Student: The site on the RNA-binding protein YhbY mixes acidic side chains with small nonpolar patches. How does a binder cover the greasy parts without stranding those charges away from water?

The target: MSLSQAQKKAFRSIGHHLDPVVTVSENGLSEGVIAELNRALSDHELVKVKLALPERDDRTAMLEELVAASGGELVQKIGKVALLYRHNPKGNPKLSNIKRFEEHHGRR

The starting 66-residue minibinder: MLERFSPEERREIHEAIRRQLARGLHEIFRAAREEFLRAGGSPRDARRLFSLILREVLGEFDAAAQ

Computed backbone of the complex, before any changes:
């Protein structure tokens, strides 16, 4: 299900405070990096990744690969970091960066 | 067959299949990447090649789903 613009705005606010869960470099997406990204998305739904590639076109291509490999959705890309989202309806809400934020801050 | 679905439902089905297609392409390409690198190719060229293939295949899928 695609994120609305309002959802992306909220997720960007939450994601600002996240530390990257993985860093991807010139060697690309190893099986280990893909597995760690998938685990992080399953647990936390919203994750930050670092693209340790000096050229912008390389970071764009890497991000396309990350989206393809994970099935996630791009929320934001700023410089060398990107936020990815993947909903997990069967996940633990206490691990989710989305559901924890909603639980602690409530509706406004 | 898709005529029974609303426009929103069609979009969701399209996106779900699109994600699975992209994931499958990546799994196939990852195996091919190792061969490419052993033959002396660079990680950068492999990444660029995958990006081109991904865009072409997904573009054809999007066009066919119209």
């Amino acid at each position: 299900m695609s994120l609305s613009q309002a959802q992306k705005k909220a997720f960007r606010s939450i994601g600002h405070h996240l530390d990257p869960v993985v860093t991807v470099s010139e060697n690309g997406l190893s099986e280990g990096v893909i597995a760690e990204l998938n685990r992080a998305l399953s647990d936390h739904e919203l994750v930050k990744v670092k693209l340790a590639l000096p050229e912008r076109d390389d970071r764009t291509a890497m991000l396309e690969e990350l989206v393809a490999a994970s099935g996630g959705e791009l929320v934001q890309k700023i410089g060398k970091v990107a936020l990815l989202y993947r909903h997990n309806p069967k996940g633990n809400p206490k691990l989710s960066n989305i559901k924890r934020f909603e639980e602690h801050h409530g509706r406004r | 067959m898709l005529e029974r679905f609303s426009p929103e439902e069609r979009r969701e089905i399209h996106e779900a299949i699109r994600r699975q297609l992209a994931r499958g392409l990546h799994e196939i390409f990852r195996a091919a990447r190792e061969e490419f690198l052993r033959a002396g190719g660079s990680p950068r060229d492999a990444r660029r090649l995958f990006s081109l293939i991904l865009r072409e295949v997904l573009g054809e899928f999007d066009a066919a789903a119209q």

Tutor: It has two helices to work with. All structures and binding outcomes here are computed, not measured.

Student: Binder A32, in helix 1, has no lasting target contact. What's the predicted effect of A32V?

Tutor: Positive, so it enters the baseline, our best design so far. Valine makes no lasting contact either, so contacts don't explain the gain.

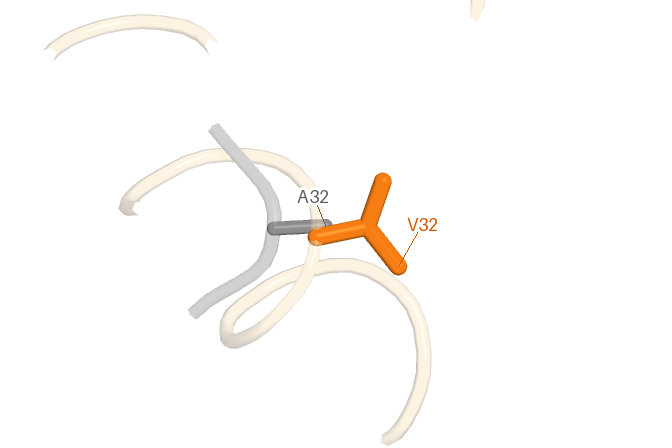
A32V, with no target residue near enough to draw; close-ups show old side chains gray, new ones orange and target residues blue. Here and below, any dashes link polar atoms that lie close in one sampled model; the text counts only contacts that most of the models share.

Student: Binder A22 rests against target A68. In helix 2, R47 lies across target L53, A61 and M62 and pairs with D58. Is binding better after A22G+R47Q?

Tutor: No, it's predicted to be far worse. Glycine only grazes A68, glutamine touches M62 and hydrogen-bonds to target E65, and binder F50 loses its packing. Thinner nonpolar contact may be responsible, through either swap.

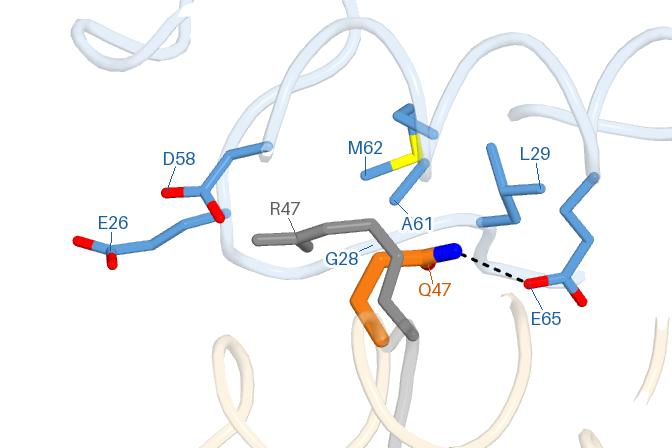
R47Q near target D58, M62 and E65.

Student: Binder L54 leans on target E64. Does R47S+L54F, again removing that arginine, strengthen or weaken the complex?

Tutor: It weakens the modelled complex greatly. Serine keeps target A61 and M62 and bonds to E65, but drops L53 and D58, while phenylalanine shifts to A68. Either rearrangement could be costly.

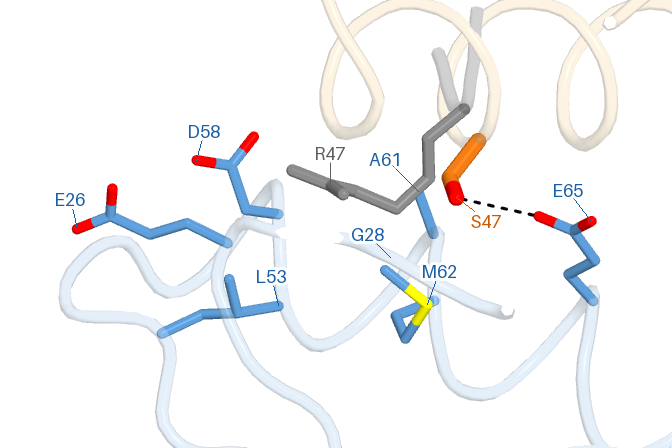
R47S near target A61, M62 and E65.

Student: Binder R19 and R23, in helix 1, both touch target G71. Does R19L+R23Y damage the interface?

Tutor: Yes, binding likely suffers badly. No reliable bound arrangement emerges, so there are no contacts to explain the loss.

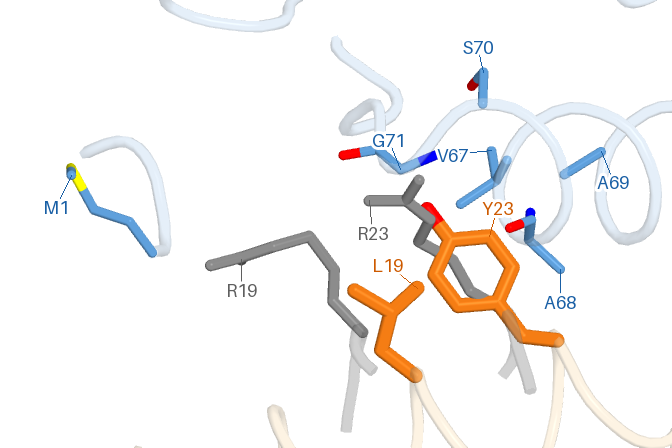
R19L+R23Y near target S70 and G71.

Student: Would ordering R47T alone, giving up the salt bridge to target D58, get me a better binder?

Tutor: No, a far worse one is predicted, with no dependable placement. This baseline may rely on arginine's reach.

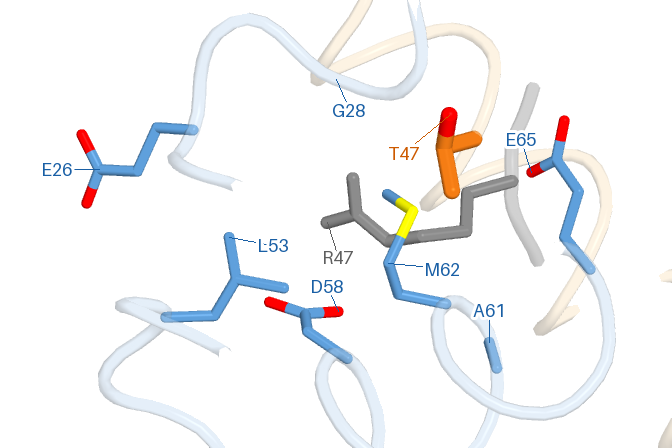
R47T near target D58, A61 and M62.

Student: If R47F were the only difference, replacing that same arginine, would binding remain the same?

Tutor: No, computed binding drops steeply and the docking is uncertain. Nonpolar bulk apparently can't stand in for arginine here.

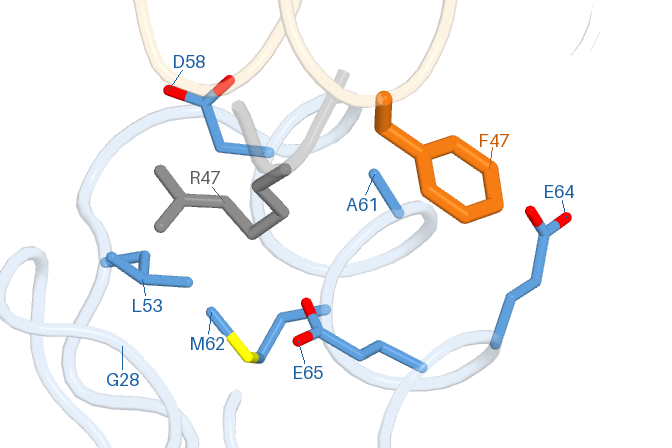
R47F near target L53, D58 and M62.

Student: Binder R4 sits in a loop without a steady partner, and S51 in helix 2 hydrogen-bonds to target E64. What's the effect of R4G+S51A?

Tutor: Positive in the prediction, and both join the baseline. G4 stays unengaged, while A51 nestles against target A61. A methyl group there may be worth more than a hydrogen bond that water can replace, though this round doesn't separate the swaps.

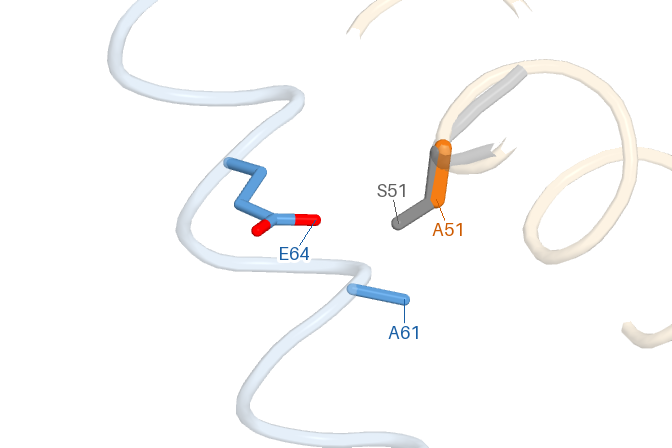
S51A near target A61 and E64.

Student: Binder L54 touches target E64, and R55 forms a salt bridge with it. Is binding better after L54P+R55S, or not?

Tutor: Not. It's predicted to be much worse, without a credible complex. Proline probably disrupts helix 2, and serine removes a charge pair; either might suffice.

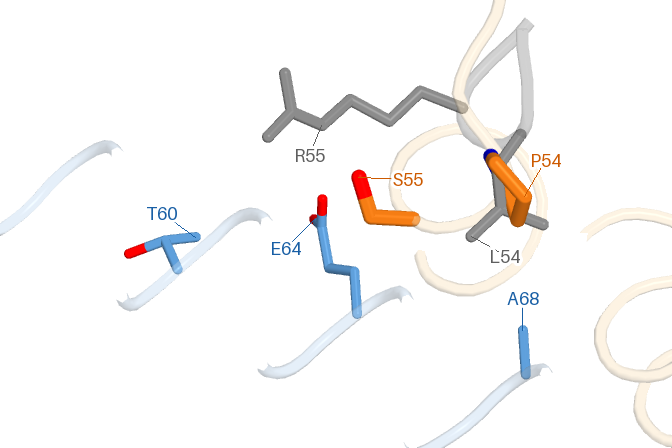
L54P+R55S, laid onto the earlier design's pose, near target T60, E64 and A68.

Student: Binder H26, in helix 1, hydrogen-bonds to target E65 and lies against it and A69. Does H26K strengthen or weaken the complex?

Tutor: It weakens it sharply in the model, leaving the placement unresolved. Lysine complements the acid's charge, so the ring's shape and bonding geometry are probably what's missing.

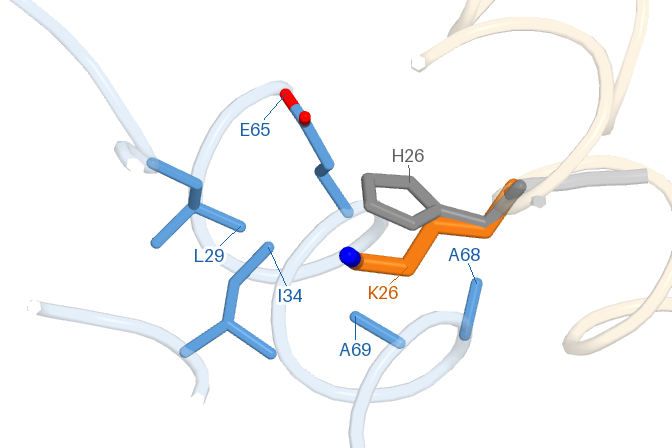
H26K, laid onto the earlier design's pose, near target E65 and A69.

Student: Binder R47 now pairs with target E26 and D58, still covering L53, A61 and M62. Does R47T damage this interface?

Tutor: No, it likely benefits binding, and it joins the baseline. Threonine meets target A61 and M62 and hydrogen-bonds to E65, while binder P43 reaches target N27. Its methyl and hydroxyl seem to suit this mixed patch. The same swap failed before R4G+S51A, so context matters; perhaps A51, one helical turn away, lets the helix settle differently.

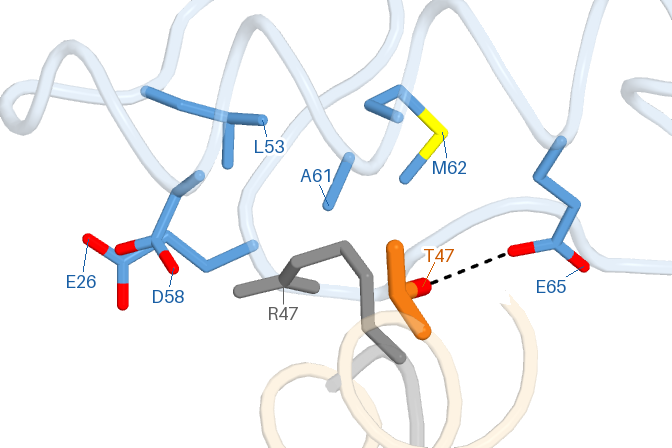
R47T near target A61, M62 and E65.

Student: Binder H26 still bonds to target E65, and R55 to target E64. Would ordering H26Q+R55Y give me a better binder?

Tutor: No, the prediction is a far worse one that finds no clear footing. Both glutamates lose their established partners, and either loss could matter.

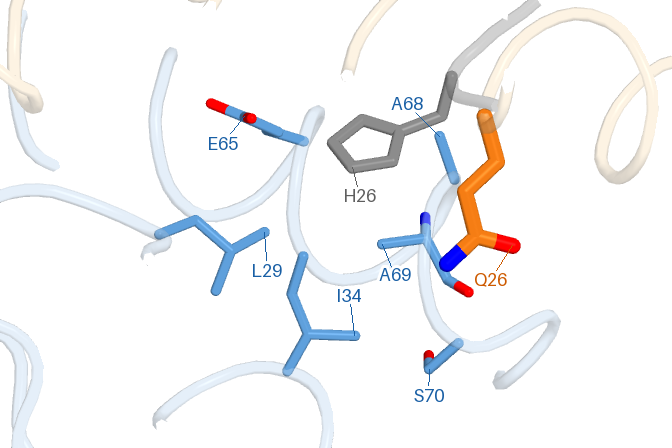
H26Q, laid onto the earlier design's pose, near target E65 and A69.

Student: Binder F29, in helix 1, just brushes target E65, and R44, in helix 2, forms a salt bridge with target D58. With F29Y+R44L, would binding remain the same?

Tutor: No, it's expected to increase, and both swaps carry forward. Y29 settles against E65, L44 covers target L53 and D58, and binder H26 adds contact with target A68. Leucine meeting leucine is a plausible gain, but this round alone can't assign credit.

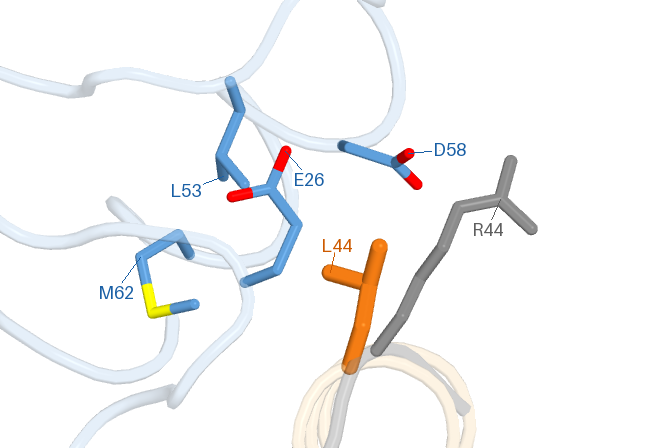
R44L near target L53 and D58.

Student: What's the effect of R55H, replacing only the binder's salt bridge partner for target E64?

Tutor: Strongly negative in the model, with no trustworthy complex. Histidine is shorter and mostly uncharged, so it probably can't maintain that pairing.

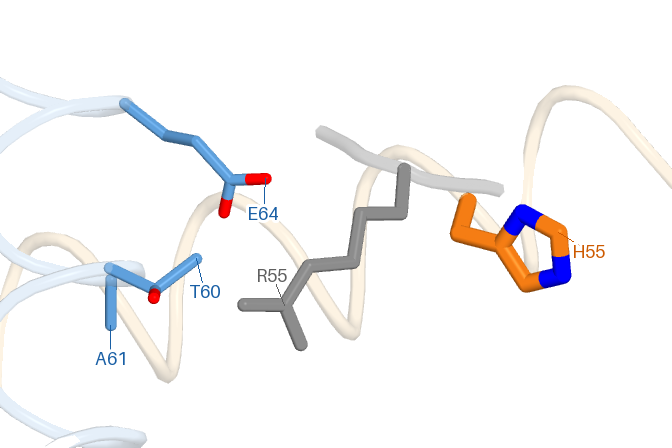
R55H, laid onto the earlier design's pose, near target T60, A61 and E64.

Student: Binder E15, in helix 1, skims target S2, and F50, in helix 2, covers target E65 and A68. Is binding better after E15N+F50D?

Tutor: No, predicted binding is far worse, and the arrangement is undetermined. I suspect trading a ring for a negative charge beside E65, but E15N could contribute.

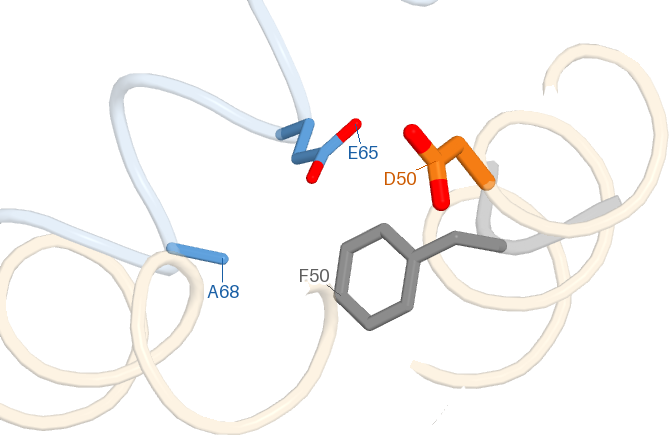
F50D, laid onto the earlier design's pose, near target E65 and A68.

Student: Binder Y29 rests on target E65. Does reverting it with Y29F strengthen or weaken the complex?

Tutor: Neither appreciably, by the prediction, so the baseline keeps tyrosine. Phenylalanine makes no steady contact, which suggests that R44L supplied most of the earlier gain.

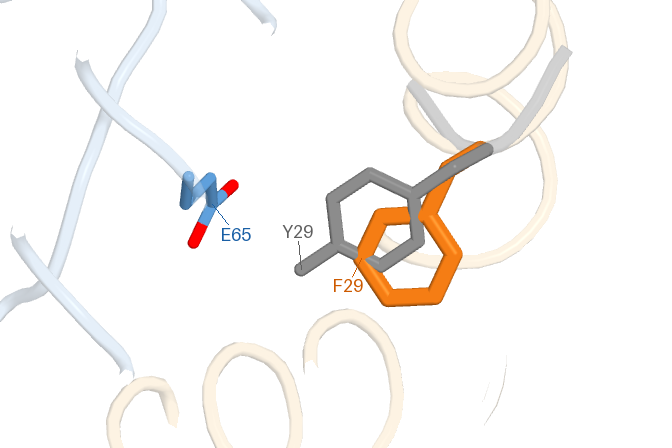
Y29F near target E65.

Student: Binder L44 lies against target L53 and D58. Does Y29F+L44K, including that same reversion, damage the interface?

Tutor: Yes, binding likely suffers. Lysine keeps D58 and pairs with target E26, but leaves L53. Elsewhere, binder R33 gains a bond to the backbone of target N27, and binder R23 leaves target G71. Since Y29F alone is about neutral, L44K is the probable cause: nonpolar contact seems worth more here than a salt bridge.

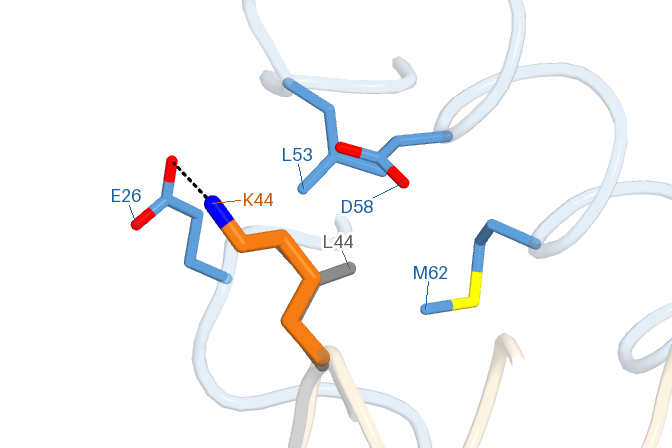
L44K near target E26, L53 and D58.

Student: Binder R19 touches target G71. Would ordering R19A give me a better binder?

Tutor: No, a roughly equivalent one is predicted, so the baseline stays. Neither binder A19 nor R23 holds G71, and R23 is no longer near the like charge of target R86. R19 looks dispensable, which casts suspicion on R23Y in the earlier pair without clearing R19L.

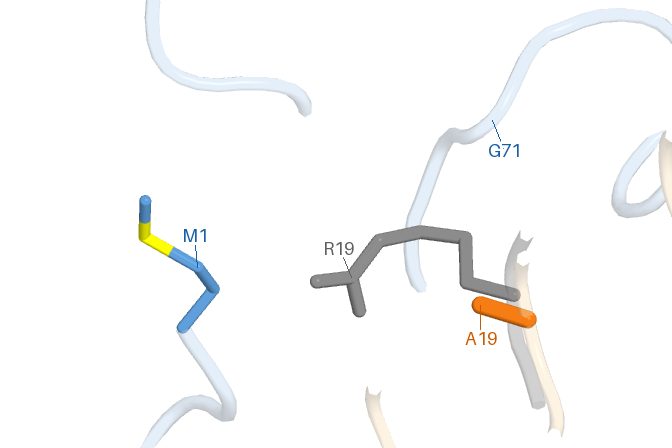
R19A near target M1 and G71.

Student: Which design comes out best?

Tutor: The one carrying R4G+F29Y+A32V+R44L+R47T+S51A. It has a confidently modelled interface and is predicted to bind far better than the start.

Its sequence: MLEGFSPEERREIHEAIRRQLARGLHEIYRAVREEFLRAGGSPLDATRLFALILREVLGEFDAAAQ

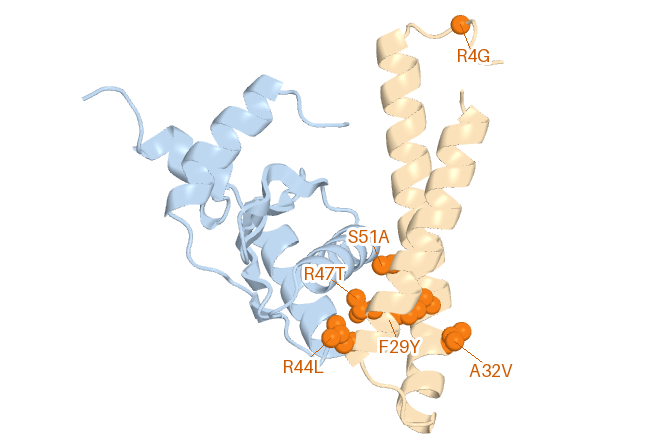
The final complex, with the target pale blue, the binder pale orange and side chains that differ from the start as orange spheres.

Student: So what does this target want from a binder?

Tutor: The predictions favor compact, largely nonpolar side chains along helix 2: leucine at 44 against target L53, alanine at 51 against A61, and threonine at 47 over A61 and M62, bonding to E65. That threonine is favored only with R4G+S51A in place. Valine at 32 helps for unexplained reasons, while positions 19 and 29 show some tolerance.

They also favor keeping the binder's histidine at 26 for target E65, a long positive side chain at 55 for E64, and probably an aromatic ring at 50. They disfavor lysine at 26 or 44, phenylalanine at 47 and histidine at 55; paired swaps also warn against proline in helix 2 and an acid at 50. Although the site is acidic, positive charge appears to pay only where its shape fits too.